# Side-chain substitutions in a nanobody designed against egg-white cystatin

## The starting interface

The starting design was a 112-residue nanobody (VHH) modelled against one face of egg-white cystatin. Every structure and binding outcome described here was computed, and none was measured. Residues are numbered sequentially along each chain, not by an antibody scheme.

Target sequence: EEGEGKLPGFPRPMNPNDPGVRRAARFGVYRYNNSSNDIFLFKESRITKAMVQVVRGLKYMLNVEIGRTVCDKRGHSNLDSCDFQKKKKLCYFEVWTIPWLQRVQVLLALCH

Starting nanobody sequence: EVQLVESGGGLVQAGGSLRLSCVASGIISDDDVLAWYRQPPGNERDWVATILDTVTEYADSVKGRFTVSRDNAKNTLYLQMNSLEPEDTATYYCWDFSRNIWGQGTLVTVSS

Computed backbone of the complex, before any changes:
């Protein structure tokens, strides 16, 4: 049976403002910054779509707009305090969390 | 209201190639996250590949053998499958994350 009748195990919409969603987005951003060739850090500016799938934990599937900040990648800046520049990218992140074990793994990070 | 229709599946001998198509009835853009999944007989759907714009990621089991691509002018997502193995036998589905819609699937059977 396809569609909504196959819960749990299928992705379901989640509020982009949910604290778990926001945390997952930040981990996606860490992954992006770690692999990026840009000299500036990027930070999440808007979570445009969020879904969650119950697996062995929670798998978050997120569309996140990220923006380049004024903070240098080699600095020790707190991302929360970094002001945005104009450059933006649209990203798709998949982040797997096991909340009761306090574990987070970024499974996918695609940005363009 | 967008629908996805997969095609191109069939019977192929091990080592062979197939190209799957997924045609969207509406406009797809570089911002849309599109993916291929597959469901082997009697098993759950497994992730195969995801594309955002030109950025792609693949499951380890298909890396180097499968290539995902898109042609926005034709509203079509492709999966080029080379060096097919019997373990690739599955119904292949395309997924549009942005709209949370799935196609109805196309069966690929790889015989030894």
């Amino acid at each position: 049976e396809e569609g909504e009748g196959k819960l749990p195990g299928f992705p379901r919409p989640m509020n982009p403002n949910d604290p778990g969603v926001r945390r997952a987005a930040r981990f996606g951003v860490y992954r992006y910054n770690n692999s990026s060739n840009d000299i500036f850090l990027f930070k999440e500016s808007r979570i445009t779509k969020a879904m969650v799938q119950v697996v062995r934990g929670l798998k978050y599937m997120l569309n996140v707009e990220i923006g380049r900040t004024v903070c240098d990648k080699r600095g020790h800046s707190n991302l929360d305090s970094c002001d945005f520049q104009k450059k933006k990218k649209l990203c798709y992140f998949e982040v797997w969390t096991i909340p009761w074990l306090q574990r987070v793994q970024v499974l996918l990070a695609l940005c363009h | 209201e967008v629908q996805l229709v997969e095609s191109g599946g069939g019977l192929v001998q091990a080592g062979g190639s197939l190209r799957l198509s997924c045609v969207a009835s509406g406009i797809i853009s570089d911002d849309d996250v599109l993916a291929w999944y597959r469901q082997p007989p009697g098993n759950e759907r497994d992730w195969v590949a995801t594309i955002l714009d030109t950025v792609t990621e693949y499951a380890d089991s298909v890396k180097g053998r499968f290539t995902v691509s898109r042609d926005n002018a034709k509203n079509t997502l492709y999966l080029q499958m080379n060096s097919l193995e019997p373990e690739d036998t599955a119904t292949y589905y395309c997924w549009d994350f942005s709209r949370n819609i799935w196609g109805q699937g196309t069966l690929v059977t790889v015989s030894s």

The nanobody lay mainly across the target's strands. Its CDR2 residues T50, L52, D53, V55 and E57 together covered target C91, Y92, L108, L110 and H112, with framework W47 also against L108. In CDR1, V33 met target Y92, while D31 touched target L90 and hydrogen-bonded to H112. In CDR3, W95, F97 and N100 occupied a neighbouring patch around target M51 and M61.

Each candidate was made from, and compared with, the best design so far, called the reference.

## The CDR3 margin and the centre of CDR2

The first substitution was S98→G, at a CDR3 serine that only grazed target K49 and N63. It was predicted to be strongly deleterious, and no reliable complex was obtained. So little contact could hardly explain the loss. Glycine may instead have made the loop too flexible to hold the neighbouring F97 in place.

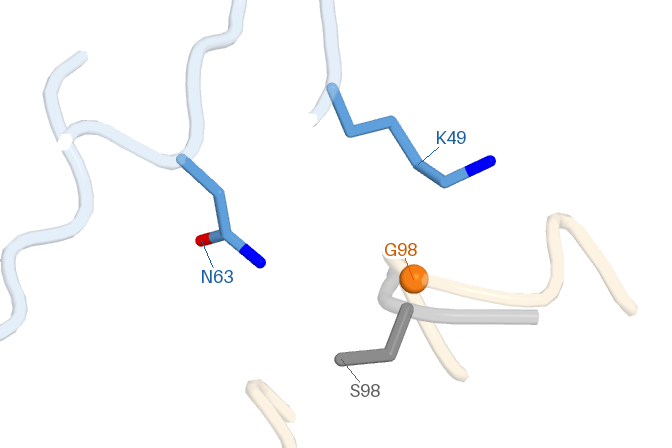
Binder S98→G near target K49 and N63, with the old side chain gray, the new one orange and target residues blue. The close-ups each come from a single predicted structure, whose polar contacts are dashed; only those that persist from model to model count as bonds in the text.

In CDR2, L52→A shortened a leucine that rested against target C91, L110 and H112. The predicted effect was severely deleterious, with no dependable binding pose. A methyl group probably could not fill the space that leucine had occupied on this largely hydrophobic surface.

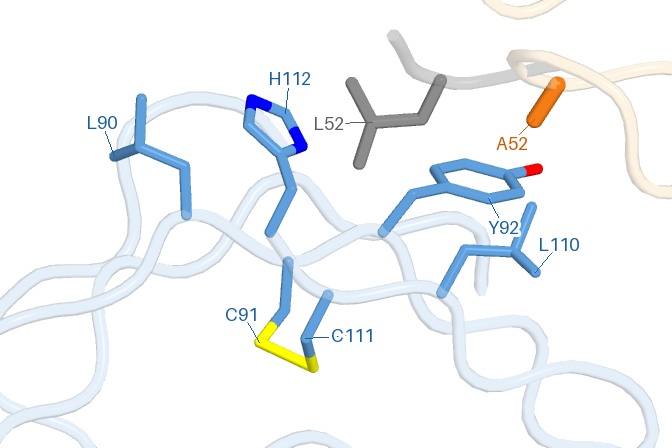
Binder L52→A beside target L90, C91, Y92, L110, C111 and H112.

## The flanks at target H112 and M51

The next candidate combined D53→Y in CDR2 with N100→D in CDR3. D53 had lain against target H112 and hydrogen-bonded to it, and N100 had touched target M51. The pair was predicted to be beneficial and became the reference. Y53 kept the H112 contact without the hydrogen bond, and D100 stayed on M51. Binder L52 also reached target L90, and W95 reached M51. An aromatic ring may suit the histidine, and aspartate may benefit from the nearby target K49, but the two contributions could not be separated.

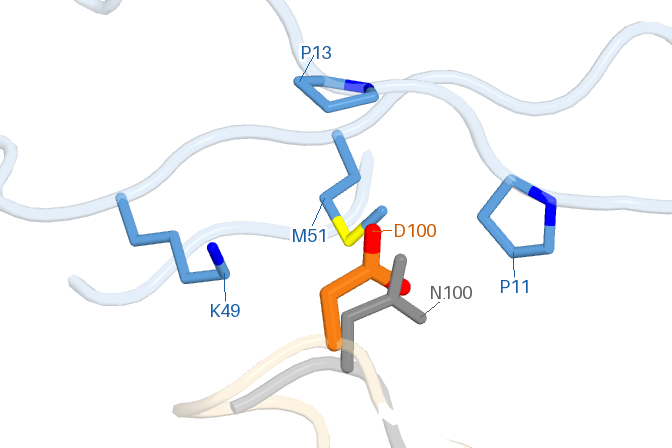
Binder N100→D with target P11, P13, K49 and M51.

S98→W placed the largest side chain where serine had brushed target K49 and N63. This was predicted to be highly deleterious, and the nanobody no longer docked convincingly. The indole may have been too bulky for this polar margin.

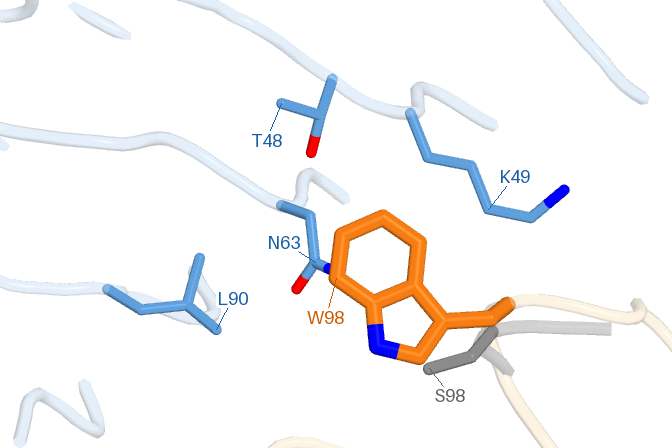
Binder S98→W, overlaid on the reference pose, with target T48, K49, N63 and L90.

Y53→W and D100→T together replaced the tyrosine on target H112 and the aspartate on target M51. Prediction marked the combination as strongly deleterious, leaving no trustworthy pose. The larger ring might have fitted poorly, or the branched, uncharged threonine might have disturbed CDR3. Either or both could have been responsible.

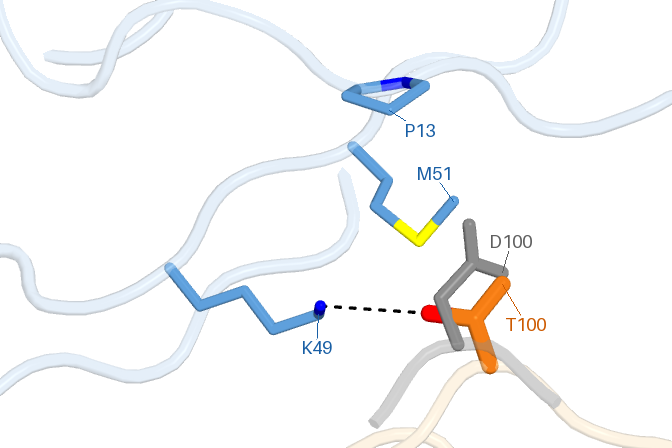
Binder D100→T with target P13, K49 and M51.

## The surface around target Y92

L52→F introduced an aromatic ring where leucine contacted target L90, C91, L110 and H112. The substitution was predicted to be beneficial and was carried forward. F52 retained L90, C91 and L110 and exchanged H112 for Y92. Nearby, binder Y53 gained a contact with target L90 as D31 lost one. The broad, flat ring probably covered the leucine-rich surface more fully while adding an aromatic contact with Y92.

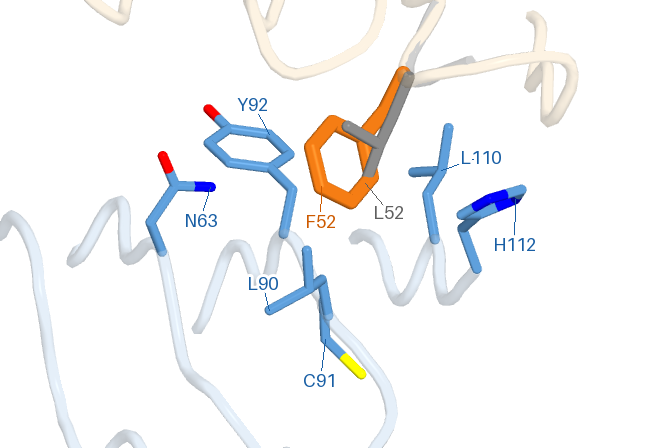
Binder L52→F among target N63, L90, C91, Y92, L110 and H112.

Another candidate paired T50→D, at a CDR2 threonine touching target Y92, with D100→T, at the aspartate touching target M51. A large deleterious effect was predicted, and no reliable pose emerged. Burying a carboxylate beside Y92 would plausibly be costly. However, D100→T had now appeared in two candidates that lost their pose, so it remained an equally reasonable suspect.

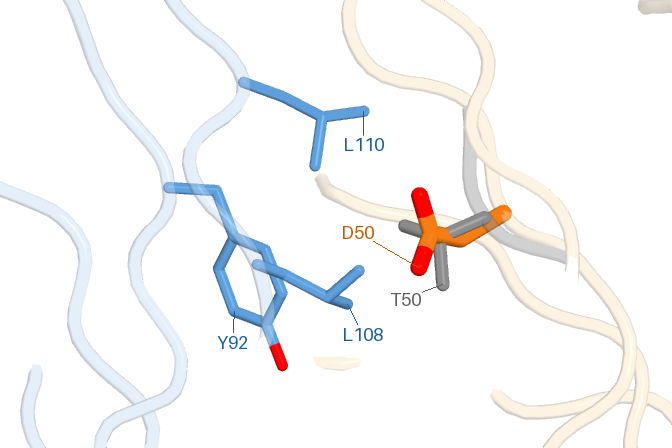
Binder T50→D, overlaid on the reference pose, with target Y92, L108 and L110.

F52→I exchanged the ring lying on target L90, C91, Y92 and L110 for a branched aliphatic group. It was predicted to be severely deleterious, with no credible complex. Because its isomer leucine had supported a pose here, hydrophobicity alone appeared insufficient. Isoleucine branches next to the backbone, which may have crowded the loop or directed its bulk away from the target.

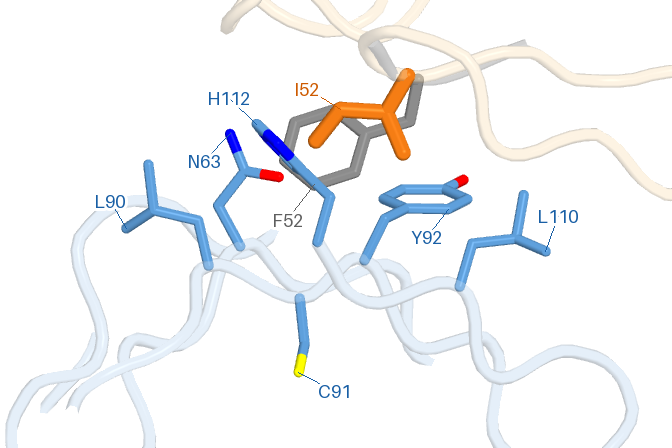
Binder F52→I among target N63, L90, C91, Y92, L110 and H112.

In CDR1, V33→A trimmed a valine in contact with target Y92. The change was predicted to be deleterious. A33 still touched Y92, but binder E57 lost target L110 and W95 lost target P11, while V55 gained H112. Valine's extra methyl groups probably filled space against the tyrosine and helped set the nanobody's position.

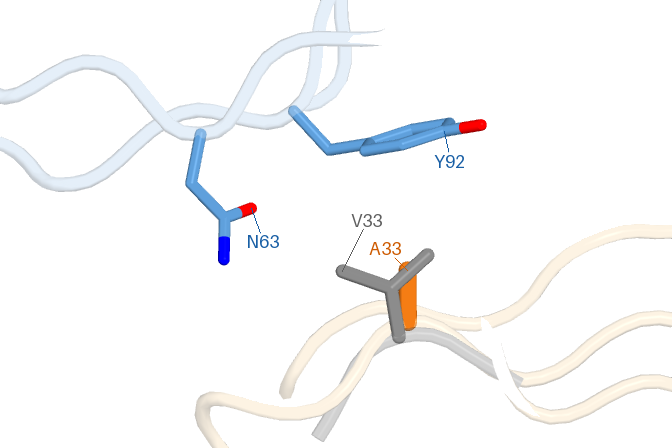
Binder V33→A with target N63 and Y92.

## The methionine patch and the H112 edge

D100→W put an indole in place of the aspartate on target M51. The predicted outcome was deleterious. W100 reached target P11, M51 and M61, but binder W95 lost P11 and M61. Further away, T50 lost target Y92 and V55 gained H112. The new tryptophan seemed to compete with W95 for surface that was already covered.

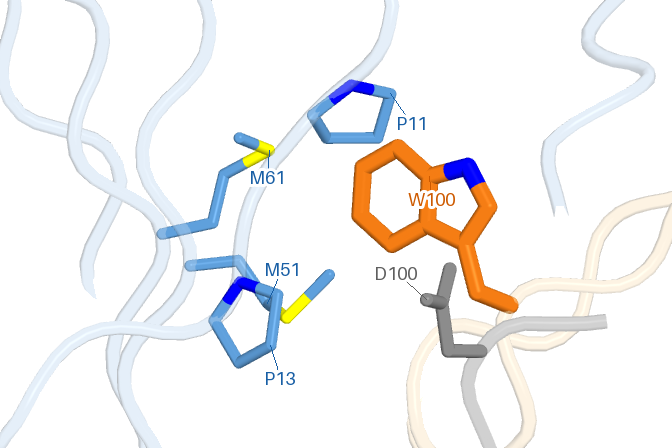
Binder D100→W with target P11, P13, M51 and M61.

Y53→H substituted a smaller, more polar ring for the tyrosine spanning target L90 and H112. This was predicted to be deleterious. H53 kept H112 but no longer touched L90, suggesting that part of tyrosine's value lay in reaching the hydrophobic leucine.

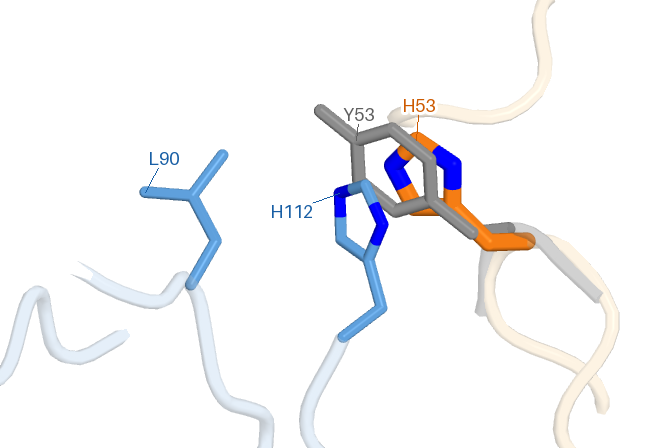
Binder Y53→H with target L90 and H112.

F97→E altered the most widely connected CDR3 residue, whose ring touched target K49, M51, M61, L62, N63 and Y92. The substitution was predicted to be strongly deleterious, and the complex could not be modelled with confidence. Glutamate might in principle have paired with K49, but it probably could not replace the ring's nonpolar contacts or offset the cost of burying a charge among methionines.

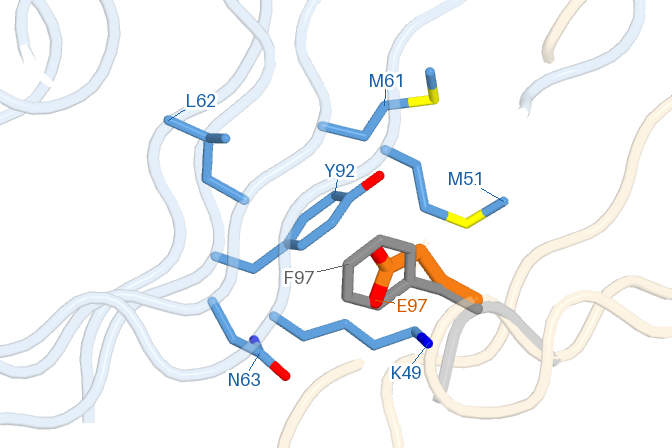
Binder F97→E, overlaid on the reference pose, with target K49, M51, M61, L62, N63 and Y92.

S98→M extended the serine at the fringe of target K49 and N63 into a long, flexible, nonpolar side chain. Its effect was predicted to be deleterious, although a pose was retained. M98 lay against K49 and formed a backbone hydrogen bond with it. These added contacts did not explain the decline, which may have reflected a poor match between methionine and polar surroundings.

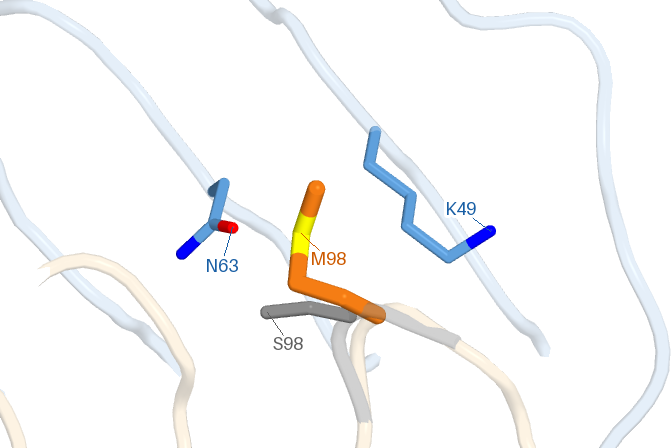
Binder S98→M with target K49 and N63.

## The target L110 patch and the rim of CDR3

F52→L and V55→R were combined in CDR2, where F52 covered target L90, C91, Y92 and L110, and V55 touched L110. The candidate was predicted to be highly deleterious and yielded no dependable pose. It differed only by R55 from an earlier reference that had docked with L52, which implicated the arginine. A long, charged side chain was probably ill suited to the surface around L110.

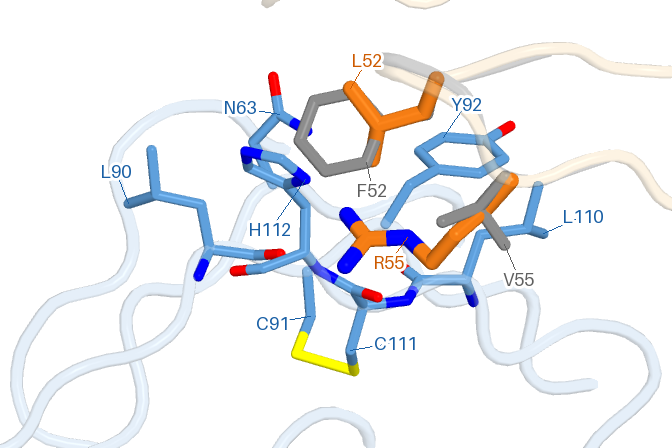
Binder F52→L and V55→R, overlaid on the reference pose, with target N63, L90, C91, Y92, L110, C111 and H112.

F52→Y added a hydroxyl to the ring on target L90, C91, Y92 and L110. Even this conservative change was predicted to be deleterious. Y52 touched the same residues, and the only contact lost was between binder E57 and target L110. The contacts offered little explanation, though the hydroxyl may have been partly buried without a hydrogen-bonding partner.

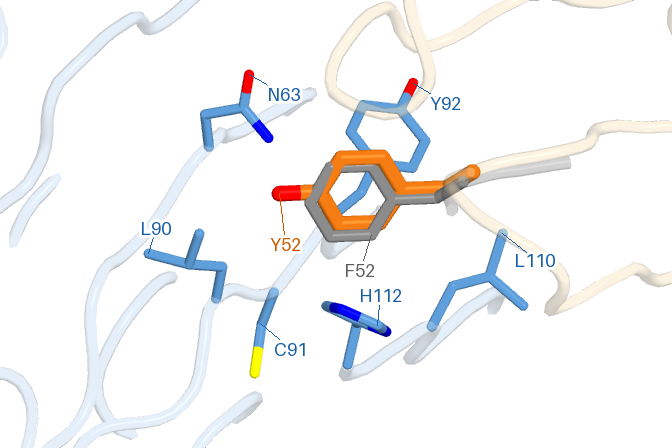
Binder F52→Y among target N63, L90, C91, Y92, L110 and H112.

D100→Y replaced the aspartate beside target M51 with a phenol ring. The prediction was deleterious. Y100 touched target P11 and M51, and binder V55 gained H112, but W95 lost P11, T50 lost Y92 and E57 lost L108. The resemblance to the tryptophan candidate suggested that a large ring here displaced W95 and shifted the wider interface.

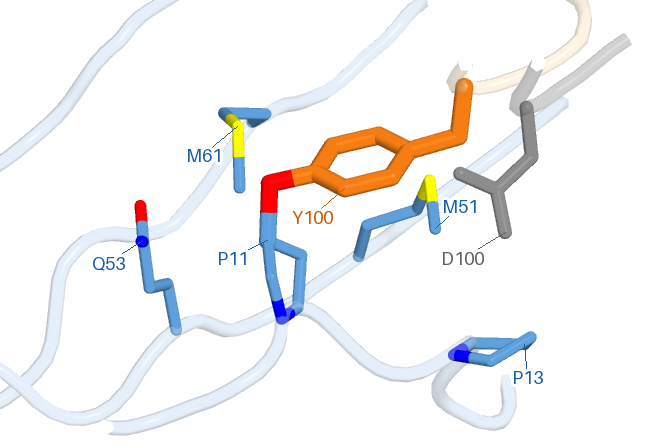
Binder D100→Y with target P11, P13, M51, Q53 and M61.

V55→L lengthened the CDR2 valine that touched target L110. It was predicted to be beneficial, and this candidate became the reference. L55 kept L110 and extended to target C111 and H112, while binder E57 lost its L110 contact. Leucine probably supplied the reach to cover the end of this strand without introducing a charge.

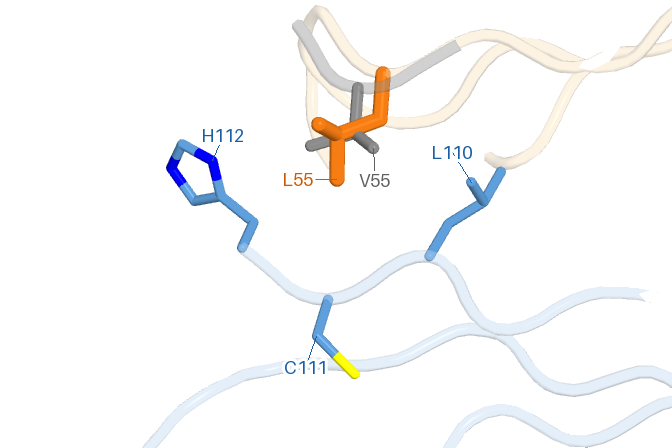
Binder V55→L with target L110, C111 and H112.

S98→N placed an amide where serine had made glancing contact with target K49 and N63. The substitution was predicted to be neutral, so S98 was retained. N98 formed a hydrogen bond with N63, but at the edge of the interface such a bond may gain little over one with water.

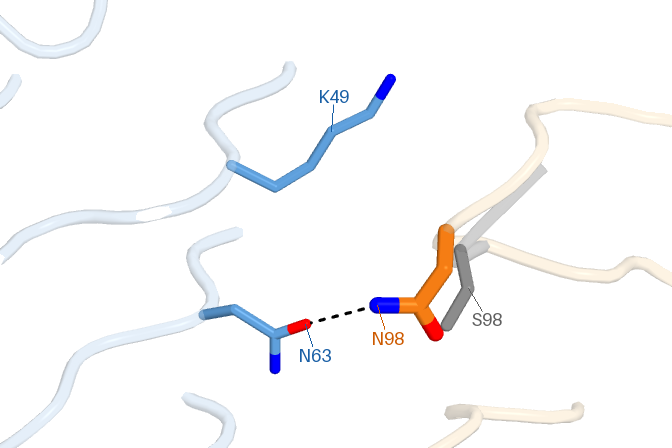
Binder S98→N with target K49 and N63.

## The resulting complex

The best design carried L52→F, D53→Y, V55→L and N100→D. It was predicted to be a large improvement on the starting nanobody, and its interface was modelled with confidence. Framework R45 also touched target F10 in this model, and binder D31 no longer contacted the target.

Final nanobody sequence: EVQLVESGGGLVQAGGSLRLSCVASGIISDDDVLAWYRQPPGNERDWVATIFYTLTEYADSVKGRFTVSRDNAKNTLYLQMNSLEPEDTATYYCWDFSRDIWGQGTLVTVSS

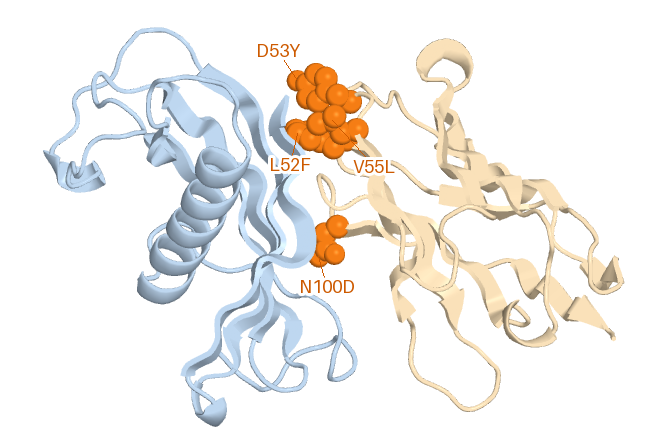
The whole final complex, with the target pale blue, the binder pale orange and the side chains that differ from the start as orange spheres.

## What the target favors in a binder

The predictions favored close, mostly nonpolar coverage of two adjoining patches. On the patch formed by target L90, C91, Y92, L110 and H112, binder position 52 did best with phenylalanine. Leucine and tyrosine were weaker there, and alanine and isoleucine lost the pose. Position 53 favored tyrosine, which spanned L90 and H112, over histidine. Position 55 favored leucine over valine and appeared not to tolerate arginine, while position 33 favored valine over alanine against Y92.

On the patch around target M51 and M61, the modelled interface rested on binder F97, supported by W95, which was never substituted. Beside them, compact polar residues were favored: serine or asparagine at 98, and aspartate at 100, although its advantage over asparagine was never isolated.

The predictions argued against charge at 55 or 97, against glycine, methionine or tryptophan at 98, and against large rings at 100. T50→D, Y53→W and D100→T remained suspect but were tested only in pairs. Overall, added bulk was favored where it extended CDR2's coverage of the target strands, whereas extra contacts at the rim of CDR3 brought no predicted gain.